Student: The target is an ASCH domain-containing protein from Lactobacillus: MSEKYVSFEYEKNPVSIGMVSKNGWKQVIGTAVKIENIEIVYIHIDQNTVAVTDTVTGLIHKTIKIPFKINSAKEMERTTVPYSAMFAAELDRAGISKVKAKWGSELKDLEKKYGSKPPTIWLTKEMFELVKKNYEEY

The starting minibinder is: MSDEAFQMALKSVDDPNFDPVKALGGLSKEEIEAKQKLLAALRYNMTKEQAKELMSDVLQGPKGKEFIDLIASVETPVN

Tutor: Every structure and binding effect here is computed, not measured.

Student: What does Ser2Asp/Phe6His/Pro20Asp do to the binder?

Tutor: Ser2 grazes target Ala73, Phe6 nestles among target residues including His44, Ile70 and Met76, and Pro20 meets target Ser16, Gln27 and Val131. The design scores far below the start, with no reliable placement. Making hydrophobic contacts polar may be responsible.

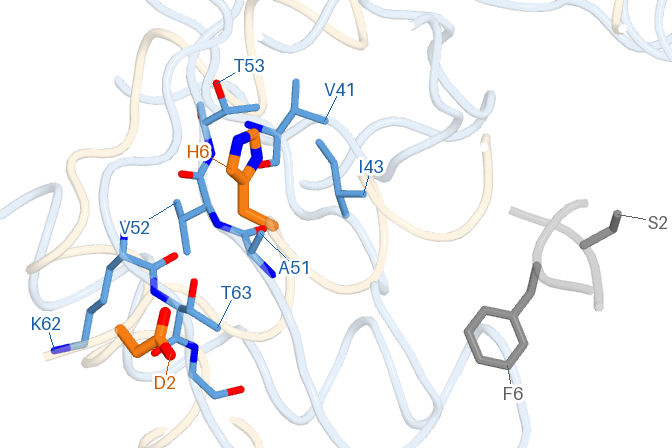
Phe6His/Ser2Asp overlaid on the starting pose, with old side chains gray, new ones orange, and target residues, including Val41, Ile43 and Ile64, blue. These views use one predicted model apiece and draw its polar contacts as dashes; a bond that most other predictions lack is treated as absent in the text.

Student: And Leu24Arg/Tyr44Val/Asn45Glu?

Tutor: Leu24 fills the target's Ile121, Met127, Leu130 and Val131 patch. Tyr44 pairs backbones with target Phe8, and Asn45 hydrogen-bonds to target Ser7. The predicted effect is strongly negative, leaving no dependable pose. Burying arginine's charge is one plausible cost.

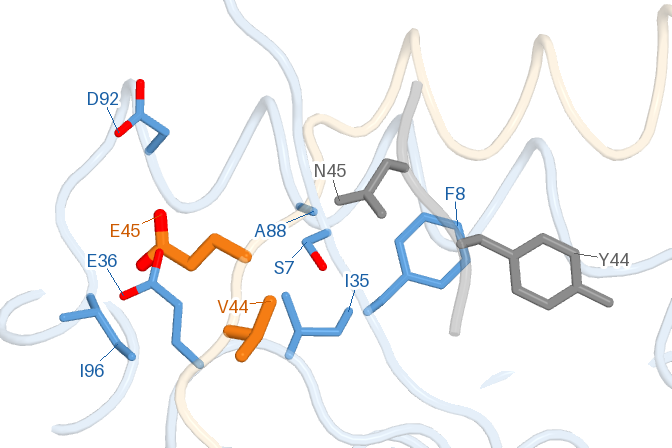
Tyr44Val/Asn45Glu overlaid near target Ser7 and Phe8.

Student: What about Met46Leu/Glu75Phe?

Tutor: Met46 pairs with target Val6 and touches Ala85; binder Glu75 salt-bridges target Arg78. This is predicted to be very harmful, and placement becomes uncertain, perhaps through lost charge pairing or leucine's branched shape.

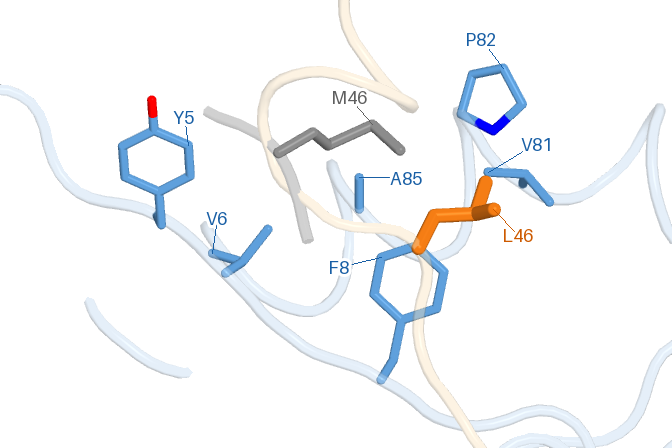
Met46Leu overlaid near target Val6, Phe8 and Ala85.

Student: How does Asp3Phe/Thr47Ser/Met55Ala fare?

Tutor: Asp3 hydrogen-bonds to target Ala73's backbone, Thr47 touches target Glu3 and Tyr5, and Met55 covers target Pro82 and Tyr83. It scores far below the baseline, without a trustworthy pose. Each swap could remove a useful contact.

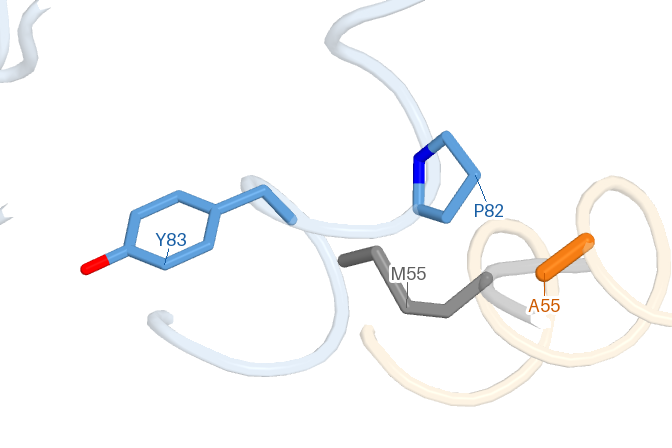
Met55Ala overlaid near target Pro82 and Tyr83.

Student: And Leu27Ala alone?

Tutor: This loop leucine rests against target Leu130. Shortening it is predicted to destabilize the complex greatly, and no clear pose emerges. Its bulk may support both that contact and the neighboring binder helices.

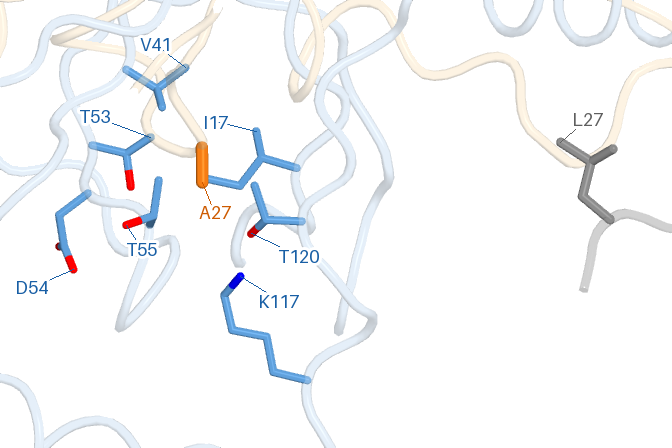
Leu27Ala overlaid near target Ile17, Val41 and Thr53.

Student: What happens with Ala40Pro/Val58Phe/Ile71Leu?

Tutor: Ala40 touches target Glu9, Val58 only brushes the target around Thr79 and Pro82, and Ile71 meets target Arg78 and Val81. The predicted effect is positive, making this the baseline. Phe58 reaches target Phe68, Thr79, Pro82 and Tyr83, Pro40 pairs backbones with target Lys12, and Leu71 keeps the same partners. The larger ring probably fills spare room, though no swap is isolated.

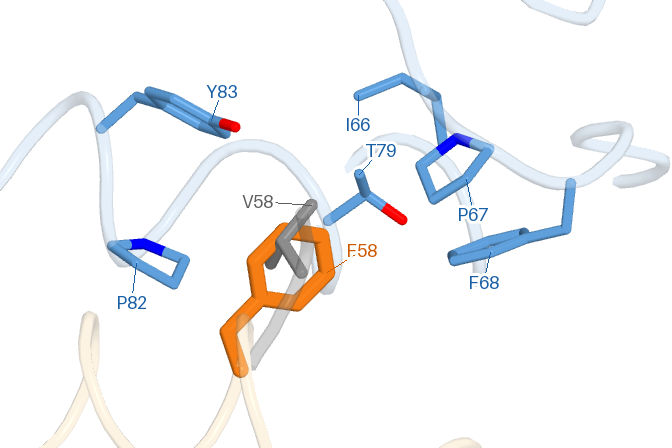
Val58Phe beside target Phe68, Thr79, Pro82 and Tyr83.

Student: And Asp15Asn/Ala41Gly/Lys63Asn?

Tutor: Asp15 hydrogen-bonds to target Lys26 and Tyr135, Ala41 skims target Glu9 through Lys12, and Lys63 has no regular partner. The design scores far below the baseline. Asn15 loses Tyr135, Gly41's backbone bonds to Glu9, and Asn63 stays unengaged. Losing the tyrosine contact or loosening the strand could explain it.

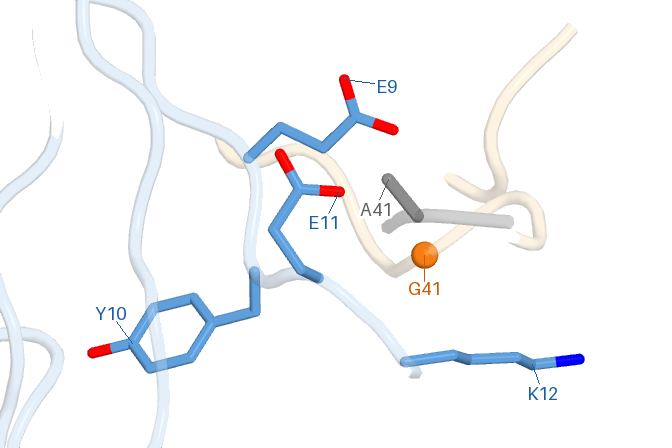
Ala41Gly beside target Glu9 through Lys12.

Student: What does Asp57Leu do?

Tutor: Asp57, in the fourth helix, makes no lasting target contact. The swap is predicted to be helpful and is kept. Leu57 makes none either, but binder Leu59 now touches target Pro67, while binder Lys48 loses its salt bridge to target Asp92. The benefit may be indirect, since leucine favors helices more than aspartate does.

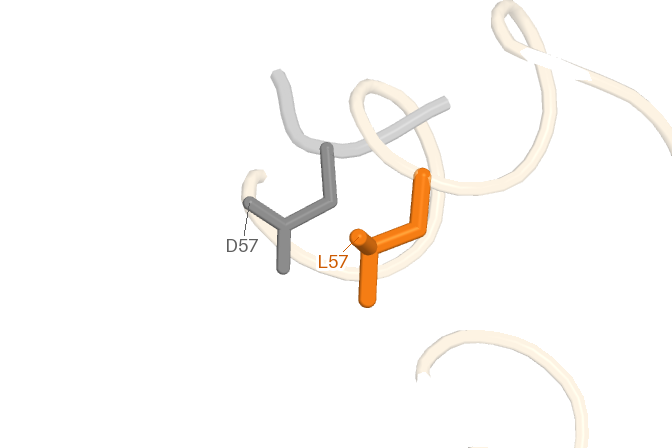
Asp57Leu, with no target residue close enough to draw.

Student: How about Phe18Pro/Phe67Met?

Tutor: Phe18 lies against target Ile29, Val131 and Tyr135; Phe67 currently lacks a consistent partner. The pair is predicted to be very harmful, with placement unresolved. Proline probably cannot cover that hydrophobic patch.

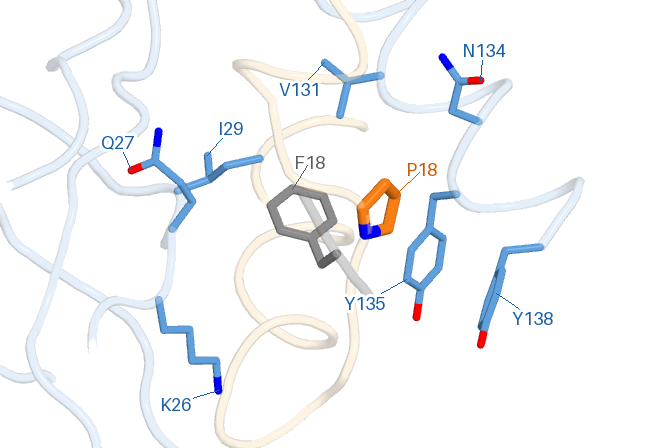
Phe18Pro beside target Ile29, Val131 and Tyr135.

Student: And Asn45Val?

Tutor: Asn45 hydrogen-bonds from the binder's first strand to target Ser7. The predicted effect is strongly negative, and no reliable pose remains. Valine suits strands, but its side chain cannot make that bond, suggesting the polar contact matters.

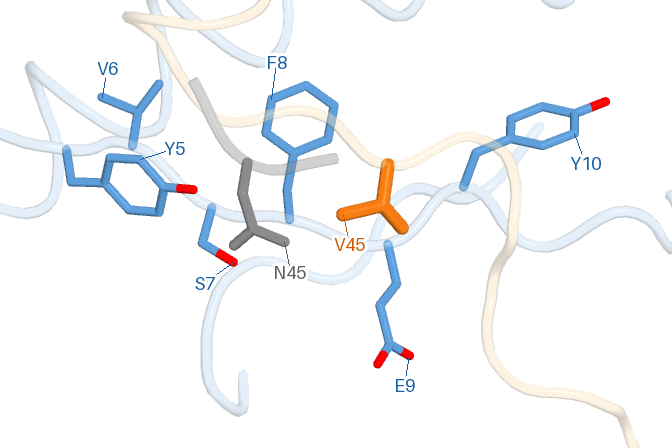
Asn45Val overlaid near target Val6, Ser7 and Phe8.

Student: What about Phe18Gly/Lys35Ile?

Tutor: Phe18 covers the patch around target Val131, and Lys35 leans on target Met127. This scores far below the baseline and has no convincing placement. Both designs removing the Phe18 ring fare badly, which implicates it without isolating it.

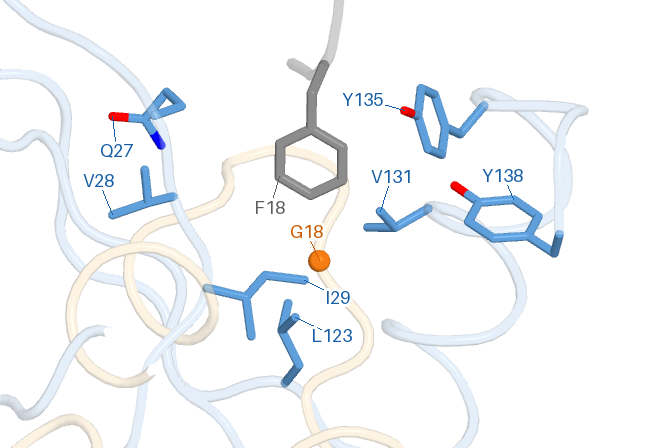
Phe18Gly overlaid near target Ile29, Val131 and Tyr135.

Student: And Lys63Asn/Gly64Ser?

Tutor: Neither loop residue steadily engages the target. The pair is predicted to stabilize the complex and joins the baseline. Asn63 now hydrogen-bonds to target Glu75 and Arg78, fitting an amide that both donates and accepts. Asn63 finds no partner in the earlier design containing it, so Ser64, itself unengaged, may help position the loop.

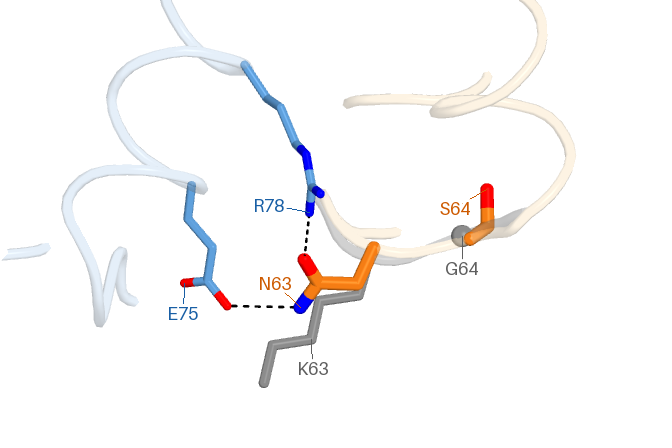
Lys63Asn/Gly64Ser beside target Glu75 and Arg78.

Student: How does Ala9Ile/Gln36Arg/Gln60Glu fare?

Tutor: Ala9 touches target Ile29, Gln36 meets target Ile121 and bonds to Trp122's backbone, and Gln60 grazes target Phe68. It is predicted to be harmless, scoring about level, so the baseline stays. Ile9 adds target Met76, and Arg36 salt-bridges target Glu11 and Glu39 but loses the backbone bond. Gains and losses may cancel.

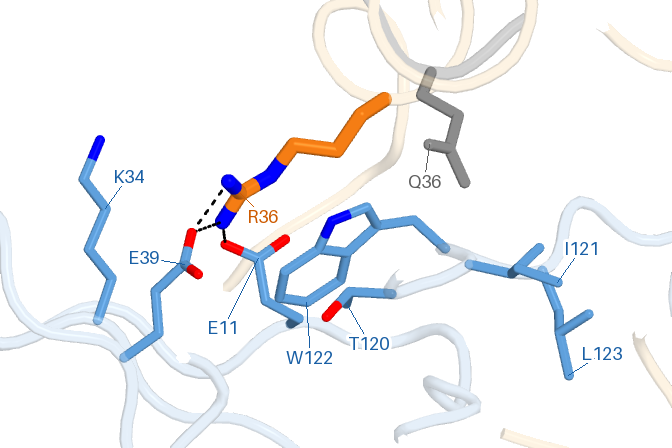
Gln36Arg beside target Glu11, Glu39 and Trp122.

Student: And Ala41Gly/Thr76Glu?

Tutor: Ala41 lightly touches the target strand around Tyr10; Thr76 has no persistent partner. The design scores below the baseline, although Gly41 pairs backbones with Tyr10. That contact doesn't explain the drop; glycine's flexibility might.

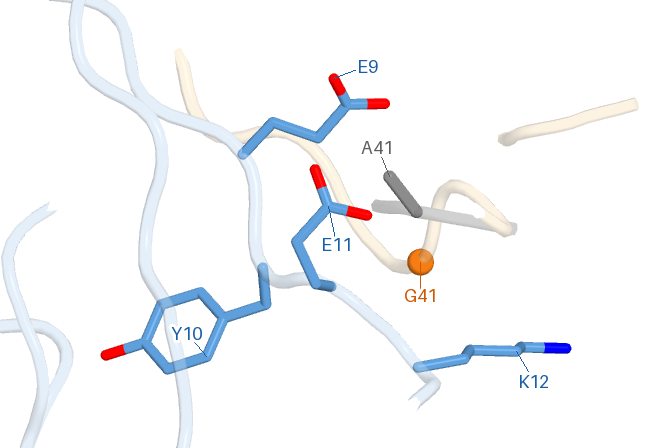
Ala41Gly beside target Glu9, Tyr10, Glu11 and Lys12.

Student: What does Gly61Pro/Pro62Tyr do?

Tutor: Gly61 brushes target Phe68, while Pro62 meets target Phe68 and Glu75 and bonds through its backbone to Arg78. The swaps are predicted to destabilize the complex greatly. Tyr62 retains the packing but loses that bond, and Pro61 disengages. Moving the proline probably distorts the turn.

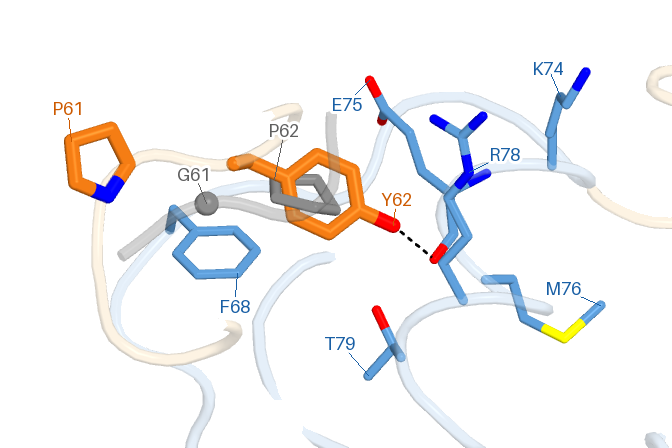
Gly61Pro/Pro62Tyr beside target Phe68, Glu75 and Arg78.

Student: And Phe6Met/Leu24Met/Lys35Val?

Tutor: Phe6 sits by target His44 and Met76, Leu24 by target Ile121 and Met127, and Lys35 now salt-bridges target Glu126. The predicted effect is strongly negative, with no dependable pose. Flexible methionines may fit poorly despite being hydrophobic, and valine cannot pair charges.

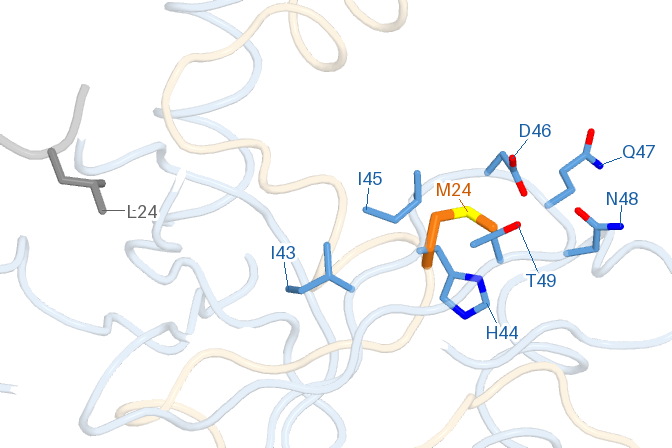
Leu24Met overlaid near target His44, Ile45 and Asp46.

Student: What about Asp14Met/Leu39Met/Ala41Ser?

Tutor: Asp14 skims target Lys26, Leu39 rests on target Trp122, and Ala41 grazes the target strand. This is predicted to be harmful. Met14 disengages, Met39 adds target Asn13, and Ser41 hydrogen-bonds to target Glu9. Binder Met8 and Ser12 lose target Tyr135, possibly outweighing those gains.

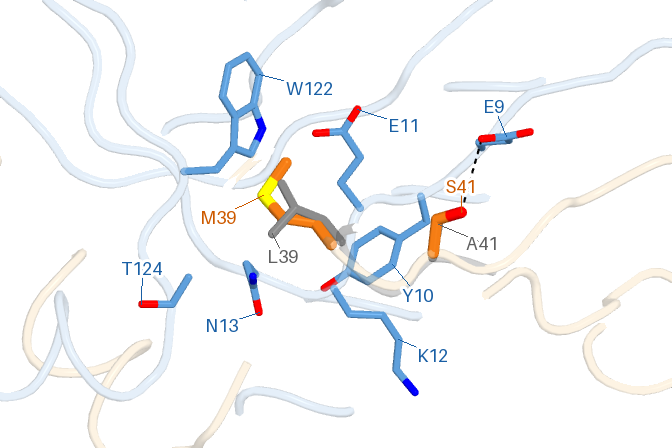
Ala41Ser/Leu39Met beside target Glu9, Asn13 and Trp122.

Student: And Ala9Gly/Pro40Glu?

Tutor: Ala9 contacts target Ile29, and Pro40 pairs with target Lys12. The design scores below the baseline. Glu40 adds a salt bridge to Lys12, but Gly9 scarcely reaches Ile29. Both swaps add flexibility, which may cost more than the bridge returns.

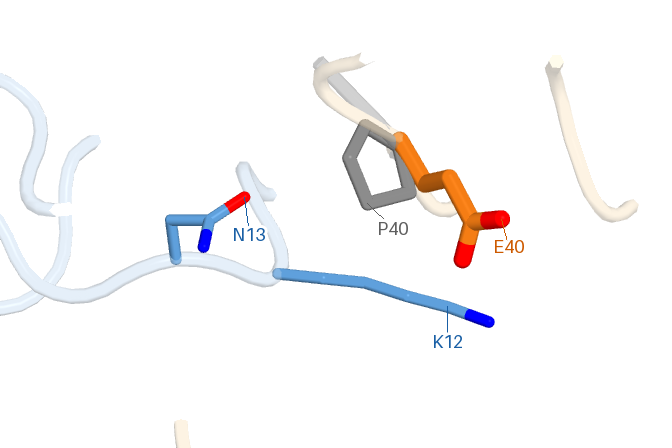
Pro40Glu beside target Lys12 and Asn13.

Student: Which design is best overall?

Tutor: The one carrying Ala40Pro/Asp57Leu/Val58Phe/Lys63Asn/Gly64Ser/Ile71Leu, which scores far above the start in the predictions: MSDEAFQMALKSVDDPNFDPVKALGGLSKEEIEAKQKLLPALRYNMTKEQAKELMSLFLQGPNSKEFIDLLASVETPVN

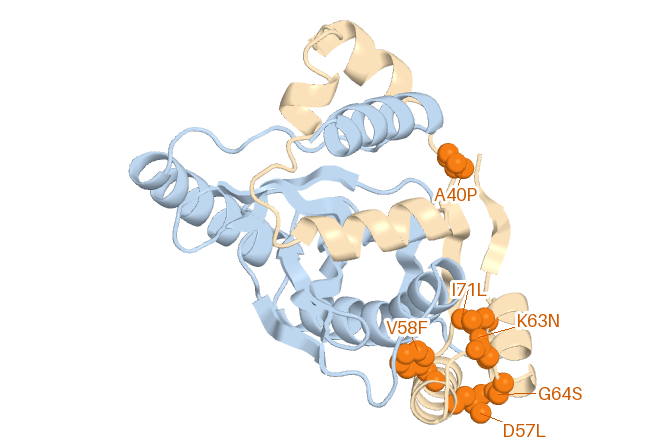
The final complex, with the target pale blue, the binder pale orange and changed side chains as orange spheres.

Student: What does this target want from a binder?

Tutor: The predictions favor well-fitted hydrophobic side chains: binder Phe6 near target His44 and Met76, Phe18 and Leu24 around target Val131, and Phe58 by target Phe68 and Tyr83. They also favor a binder strand paired along target Tyr5 to Lys12, with Asn45 bonding to target Ser7, and a loop presenting Asn63 to target Glu75 and Arg78.

Only binder Leu27, Asn45 and Leu57 are supported by single swaps; the rest is inferred from combinations. Those argue against shrinking or charging the hydrophobic anchors, putting glycine at binder positions 9 or 41, and rearranging the binder's Gly61 and Pro62 turn. Added salt bridges do not guarantee a predicted gain.